Nanobody variants against a DUF4166 domain-containing protein

Target, a DUF4166 domain-containing protein from Alphaproteobacteria: MSVRKPFFKDIFGKNWDSLPTVFRVHYANCPWHDDIVRVSGIMSVWQSPLIRPLEFLFRWTKTLIPVSADQLVARVSFRTKSDRPYFWYDRTILLNDSTEMKFSSYVETVEGNQVIEWTGLGVGWHSSYSFENGRIHLQHLGYRLRIGRVDLPLPVSWLIGKPAAWEEAVSETSFRMEMVIRHPIFGRIYSYSGQFEIEEIELAE

Starting nanobody, numbered sequentially along the chain: QLQLVESGGGLVQAGGSMRLSCAASRNADFPYEGWHRQAPGKQRELVAKILLVTITYADSVKGRFTISRDNTKNTVYLQMNSLKVEDTAVYYCAAMALETLQTYWGQGTQVTVSS

In silico complex, binder last:
Amino acid sequence: MSVRKPFFKDIFGKNWDSLPTVFRVHYANCPWHDDIVRVSGIMSVWQSPLIRPLEFLFRWTKTLIPVSADQLVARVSFRTKSDRPYFWYDRTILLNDSTEMKFSSYVETVEGNQVIEWTGLGVGWHSSYSFENGRIHLQHLGYRLRIGRVDLPLPVSWLIGKPAAWEEAVSETSFRMEMVIRHPIFGRIYSYSGQFEIEEIELAE
Amino acid sequence: QLQLVESGGGLVQAGGSMRLSCAASRNADFPYEGWHRQAPGKQRELVAKILLVTITYADSVKGRFTISRDNTKNTVYLQMNSLKVEDTAVYYCAAMALETLQTYWGQGTQVTVSS
Repeated sequence: MSVRKPFFKDIFGKNWDSLPTVFRVHYANCPWHDDIVRVSGIMSVWQSPLIRPLEFLFRWTKTLIPVSADQLVARVSFRTKSDRPYFWYDRTILLNDSTEMKFSSYVETVEGNQVIEWTGLGVGWHSSYSFENGRIHLQHLGYRLRIGRVDLPLPVSWLIGKPAAWEEAVSETSFRMEMVIRHPIFGRIYSYSGQFEIEEIELAE
Repeated sequence: QLQLVESGGGLVQAGGSMRLSCAASRNADFPYEGWHRQAPGKQRELVAKILLVTITYADSVKGRFTISRDNTKNTVYLQMNSLKVEDTAVYYCAAMALETLQTYWGQGTQVTVSS
């Protein structure tokens, strides 16, 4: 029987017990257990004109939401599995034409408060988590490329920009968040923000 | 060890009312509390839940059933009105404790609705 320990407990460390309740639930999933937490909400997405010609790549690779739009319906399932040590994000975005875009990624621990979130094509976002002044912050540490079983640094931050994100509790059941990608020359080139409500929790025994 | 104890089940005529209670053996933070039911030959289904402060009902019981919590008694209630024969089932309470991140289930209480 696996010991029940949240994937993010060591990531938040001493701050785990002081997190607002909505985040204790949001991040409750334990690896090696079939846990699901579902949230839904409304998102707004902005992209710079400089990257709009790349929308077809975002759509094809499912790396970023490939529109600039307000009030997109989004559903996110946070998932862990009984046979894996990862934390999955399964995102469904309902676009304005009623089509659904699905984006999946999984998170793997590195050391301390650091993680890598792996997306399609083997590209990973290396980041660190912190909790300061009522906000969870995700800070950029770099990009990674996974080829087979090997993880290599991918030194392209200067080219494609540096993401940063934060989350903040709005109530016991809801939180808001923002992600921004900043380029060293062009400034803000992509962002999304939203507010989400916890709708379901299924922690396996 | 945390235990959930259901009470209040039994036999009732169709159209009647019944209240189920689920008492926790110790005080704890319960971000999830709910009632499920299992009729003979069917899978267990959600009836009503309190997730944090949000209440949700199955479509089959909306307007007839009400879930509530009395924090002073550490007890969750399911008020069932306008009962139908198809509500006949074993009713289970469930709660997830924040400190253990485990879901606990009661032993179940039989509700039988006669015509």

All structures and outcomes here are computed predictions, and none has been tested by experiment.

1. Leu51 to Tyr, in the binder's CDR2, greatly reduces predicted binding. Leu51 lies against a target strand, touching Ile198, Glu199, Glu200 and Ile201, whereas the tyrosine variant cannot be placed reliably. The ring may be too bulky for this spot. The starting design remains the current lead.

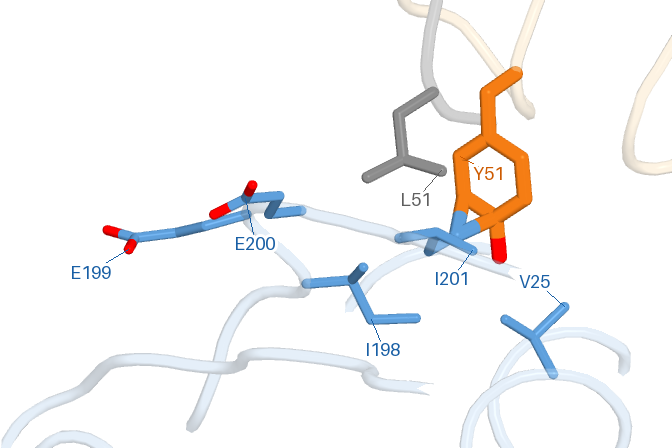
Leu51 to Tyr, with the old side chain in gray, the new one in orange, and target Val25 and Ile198 through Ile201 in blue. Only one of the repeated predictions is pictured each time, with dashes for its possible hydrogen bonds; the text goes by what most predictions agree on, which may be fewer bonds.

2. Leu52 to Ala in CDR2, with Leu101 to Ile in CDR3, comes out behind in the prediction. In the current lead, Leu52 rests on target Thr173 and Ile198, while Leu101 meets target Pro6, Ala28 and Leu203 and hydrogen-bonds through its backbone to Arg4. The variant has no dependable pose. Lost nonpolar surface at 52 or altered branching at 101 could be responsible, and neither replacement is kept.

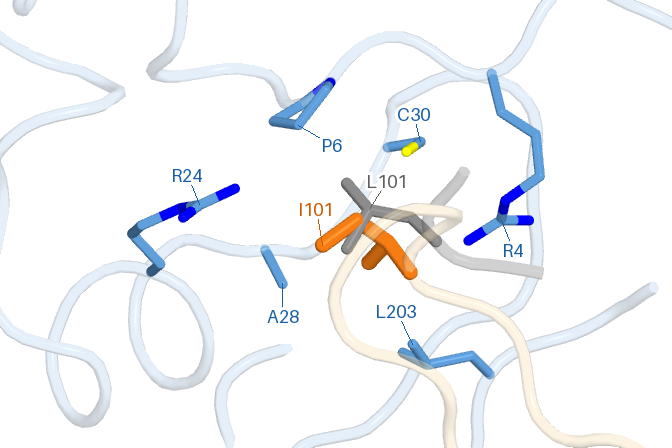
Leu101 to Ile among target Arg4, Pro6, Ala28 and Leu203.

3. Leu101 to Phe improves predicted binding. The residue keeps its backbone hydrogen bond to target Arg4 and its contacts with Pro6 and Ala28, gives up Leu203, and reaches Trp16 and Cys30. Binder Leu98 also picks up target Val25. The broad ring seems to fill this largely nonpolar patch better than leucine does. This variant becomes the current lead.

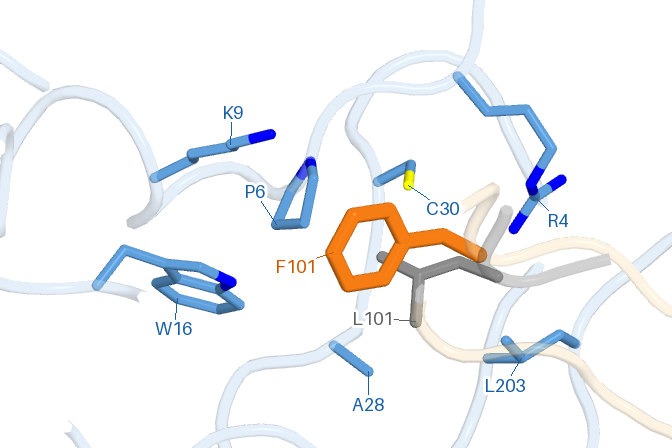
Leu101 to Phe with target Arg4, Pro6, Trp16, Ala28, Cys30 and Leu203.

4. With Leu51 to Arg, the modelled interaction gets much weaker. No reliable binding arrangement replaces leucine's fit along target Ile198 through Ile201. A positive charge might look suited to Glu199 and Glu200, but the flanking isoleucines probably favor a compact nonpolar partner. Leu51 stays.

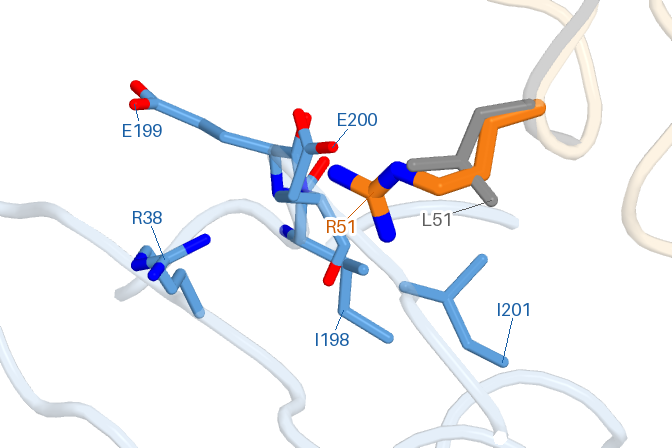
Leu51 to Arg, overlaid on the earlier design's pose, with target Arg38 and Ile198 through Ile201.

5. Tyr32 to Asp in CDR1, with Leu51 to Ile, falls far behind in the prediction. Before the change, Tyr32 only grazes target Ile201, which Leu51 also contacts; afterward, the binder's placement is uncertain. Isoleucine preserves size but branches nearer the backbone, and aspartate brings negative charge toward an acidic stretch of the target. Either could hurt, and both are dropped.

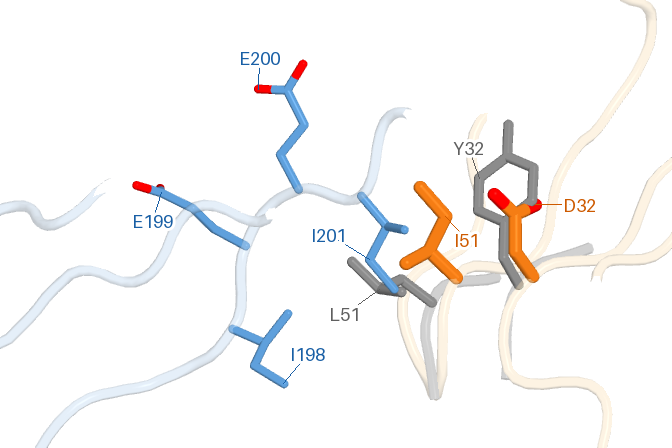
Leu51 to Ile and Tyr32 to Asp beside target Ile198 through Ile201.

6. Leu51 to His sharply reduces predicted binding. The complex is too uncertain to assign new contacts. A flat, polar ring is plausibly a poor substitute for leucine against target Ile198 and Ile201, and the current lead stands.

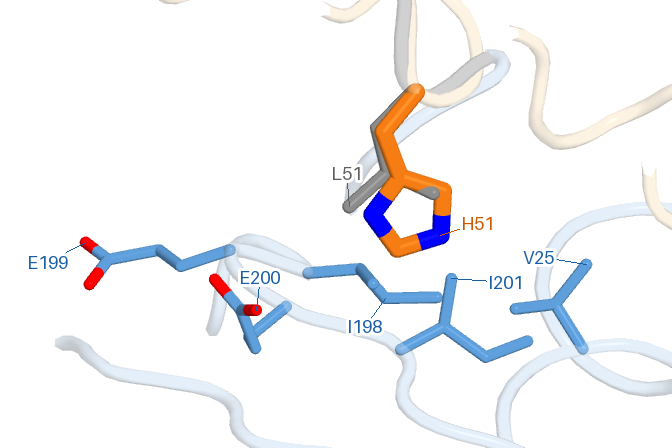
Leu51 to His, superimposed on the earlier design's pose, near target Val25 and Ile198 through Ile201.

7. Tyr32 to Leu, with Leu51 to Phe, makes the modelled interaction much weaker. Both original residues face target Ile201, and the variant yields no trustworthy pose for comparison. Phenylalanine is nonpolar, so shape may matter at 51 as well as polarity, although the change at 32 clouds that reading. Neither is carried forward.

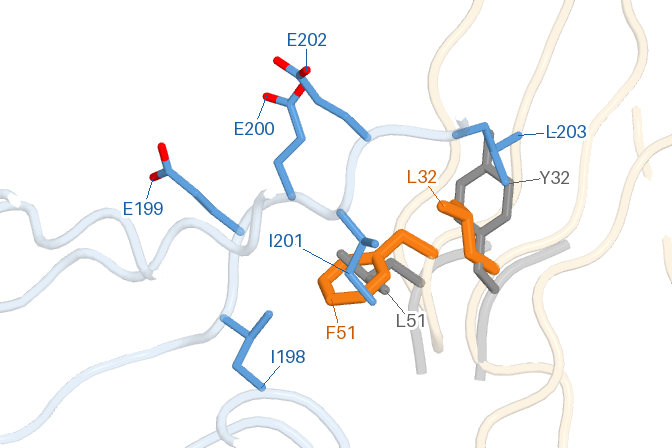
Leu51 to Phe and Tyr32 to Leu along target Ile198 through Leu203.

8. Phe101 to Tyr, with Gln102 to Arg, both in CDR3, comes out ahead in the prediction. Tyr101 retains the backbone bond to target Arg4 and the packing against Pro6, Trp16 and Cys30, loses Ala28, and adds a hydrogen bond to Trp16. Arg102 lies against target Arg4 as glutamine does, but also reaches Glu205 and bonds to its backbone. Binder Thr103 gains a backbone-to-backbone bond with target Ala204. The added hydrogen bonds probably help, though the credit cannot be divided between the replacements. Both enter the current lead.

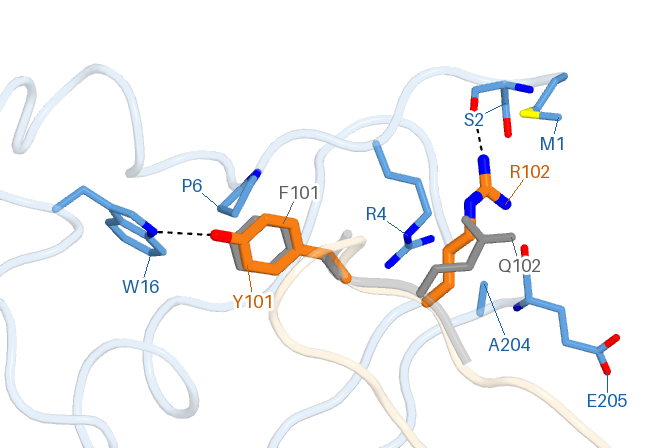
Phe101 to Tyr and Gln102 to Arg with target Arg4, Pro6, Trp16, Ala204 and Glu205.

9. Thr54 to Leu in CDR2, with Thr100 to Trp in CDR3, reduces predicted binding. Position 54 shifts from brushing target Thr173 and Glu197 to brushing Glu197 and Ile198, and position 100 stays in marginal contact with target Arg4. Neither larger side chain finds substantial packing, but the contacts do not explain the decline. Both threonines stay.

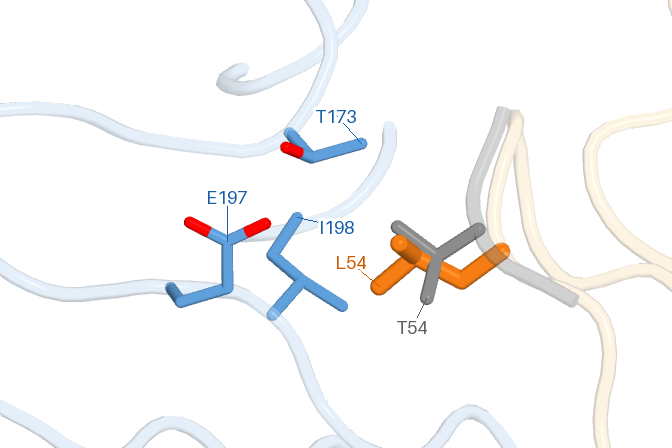
Thr54 to Leu near target Thr173, Glu197 and Ile198.

10. Leu51 to Lys lands far behind the current lead in the prediction. Leucine's packing on the target strand gives way to an unresolved binding mode. As with arginine, the nearby target glutamates apparently cannot compensate for putting a long, charged side chain here. The replacement is dropped.

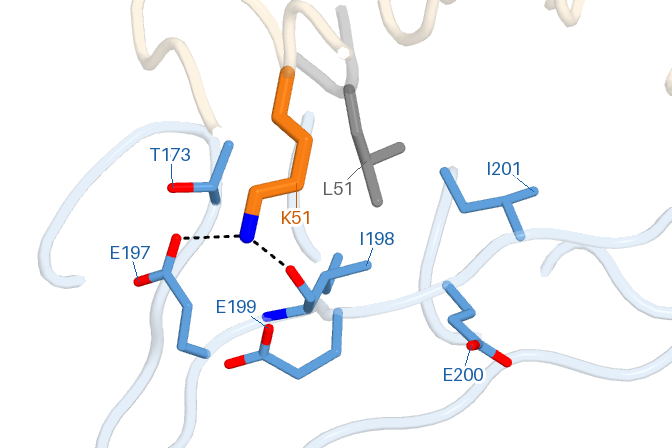
Leu51 to Lys beside target Thr173 and Glu197 through Ile201.

11. With Leu52 to Tyr and Val53 to Tyr in CDR2, the modelled interaction gets far weaker. Tyr52 keeps target Thr173 but exchanges Ile198 for Thr21 and Glu172. Tyr53 hydrogen-bonds to target Glu172 in place of valine's packing. Elsewhere, binder Leu51 loses target Glu200, and framework Trp105 loses a hydrogen bond to target Glu205. The two rings may shift the binder enough to outweigh their new contacts. Neither is kept.

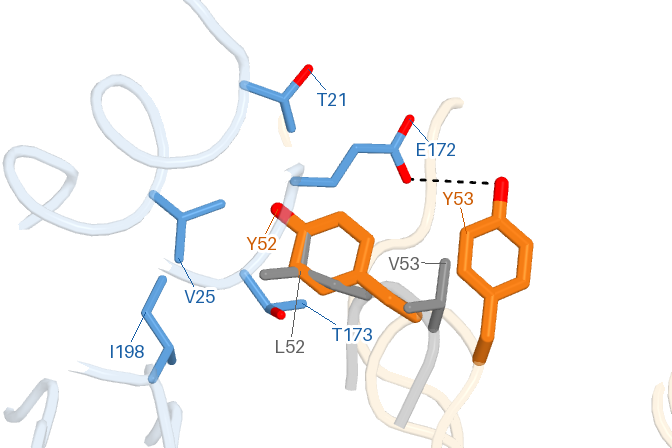
Leu52 to Tyr and Val53 to Tyr with target Thr21, Glu172, Thr173 and Ile198.

12. Thr103 to Asn in CDR3 reduces predicted binding. Asparagine still bonds to the backbone of target Leu203 and now packs against that residue, but the backbone-to-backbone bond with Ala204 disappears. Threonine favors an extended backbone and may align the two chains better, so the current lead retains it.

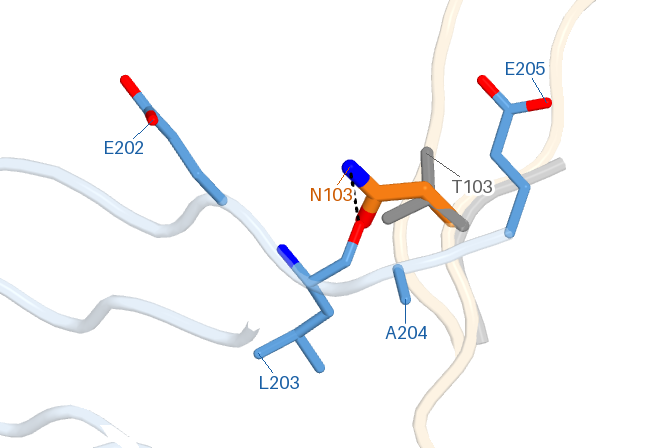
Thr103 to Asn alongside target Glu202 through Glu205.

13. Met96 to Phe in CDR3 strengthens the modelled interaction. Phenylalanine preserves methionine's contacts with target Ile201 and Leu203 and adds Ala28. A rigid ring likely spans these nonpolar side chains more fully than the slender, flexible methionine. This variant is now the current lead.

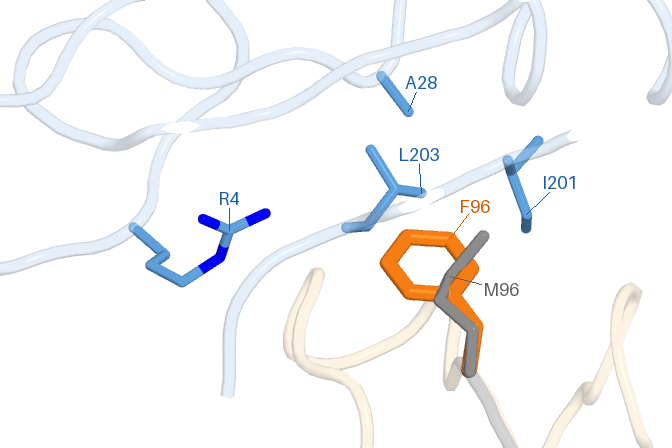
Met96 to Phe among target Arg4, Ala28, Ile201 and Leu203.

14. Lys49 to Arg, with Leu52 to Phe, both in CDR2, greatly reduces predicted binding. Arg49 keeps lysine's hydrogen bond to the backbone of target Glu199. Phe52 keeps target Thr173 and Ile198 and adds Val25, as does binder Leu98. However, binder Leu51, Val53 and Phe96 lose target Glu200, Glu172 and Ala28, respectively. The extra bulk may unseat other residues, though neither replacement is tested alone. The current lead is retained.

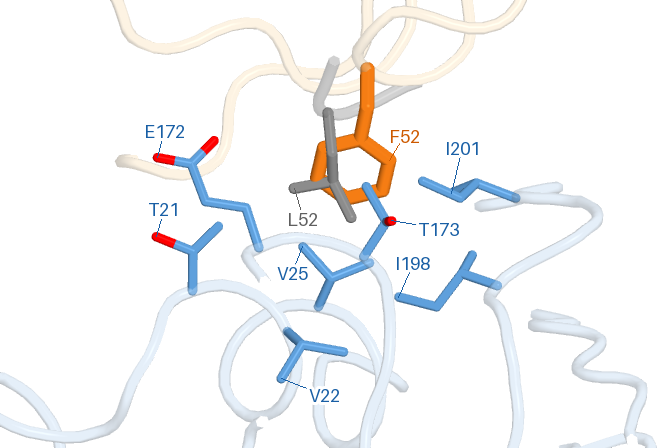
Leu52 to Phe with target Val25, Glu172, Thr173 and Ile198.

15. Leu52 to Ser, with Phe96 to Leu, comes out far behind in the prediction. Ser52 leaves target Thr173 and Ile198 to touch and hydrogen-bond with Glu172. Leu96 keeps target Leu203 but trades Ala28 and Ile201 for Val25. Binder Leu51 gains target Thr173 and loses Glu200, binder Val53 loses target Glu172, and binder Thr103 loses its bond to target Ala204. Smaller side chains probably leave the target's two isoleucines less well covered. Both replacements are dropped.

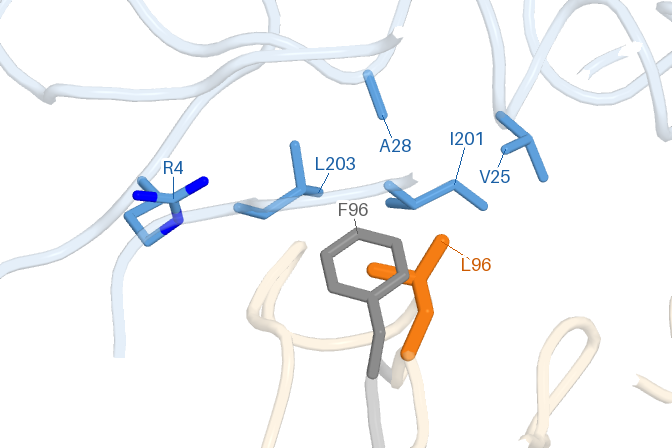
Phe96 to Leu near target Val25, Ala28, Ile201 and Leu203.

The best design overall is variant 13, which is far ahead of the start in the prediction. It differs by Met96 to Phe, Leu101 to Tyr and Gln102 to Arg, all in CDR3, and its interface is modelled with confidence.

Final nanobody: QLQLVESGGGLVQAGGSMRLSCAASRNADFPYEGWHRQAPGKQRELVAKILLVTITYADSVKGRFTISRDNTKNTVYLQMNSLKVEDTAVYYCAAFALETYRTYWGQGTQVTVSS

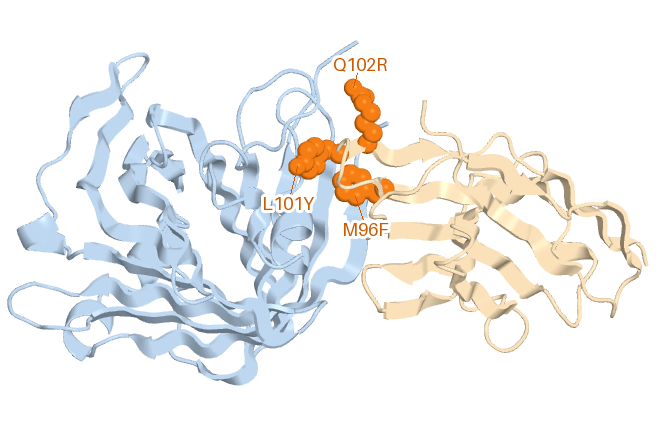
The whole final complex, with the target in pale blue, the binder in pale orange and the side chains that differ from the start as orange spheres.

Against the target strand from Ile198 to Ile201, the predictions favor leucine at binder positions 51 and 52, with Lys49 bonding to the strand's backbone. The evidence is clearest at 51, where Tyr, His, Arg and Lys each greatly weaken predicted binding on their own. Larger and smaller residues at 52 also fall behind, but always alongside a second replacement.

In CDR3, the predictions favor aromatic side chains at two positions: Phe96 over target Ala28, Ile201 and Leu203, and Tyr101 against target Pro6 and Trp16, with a hydrogen bond to the latter. They also favor hydrogen bonds to the backbone of the target's C-terminal loop, supplied by Thr103 and Arg102. The arginine is tested only together with Tyr101, and in the final model it also bonds to the backbone of target Ser2 while sitting close to the like charge of Arg4.

The changes to avoid, by these predictions, are charge or rings at 51, resizing the CDR2 side chains around it, added bulk at the fringe positions 54 and 100 together, and replacements that gain a local contact while giving up established packing or backbone bonds.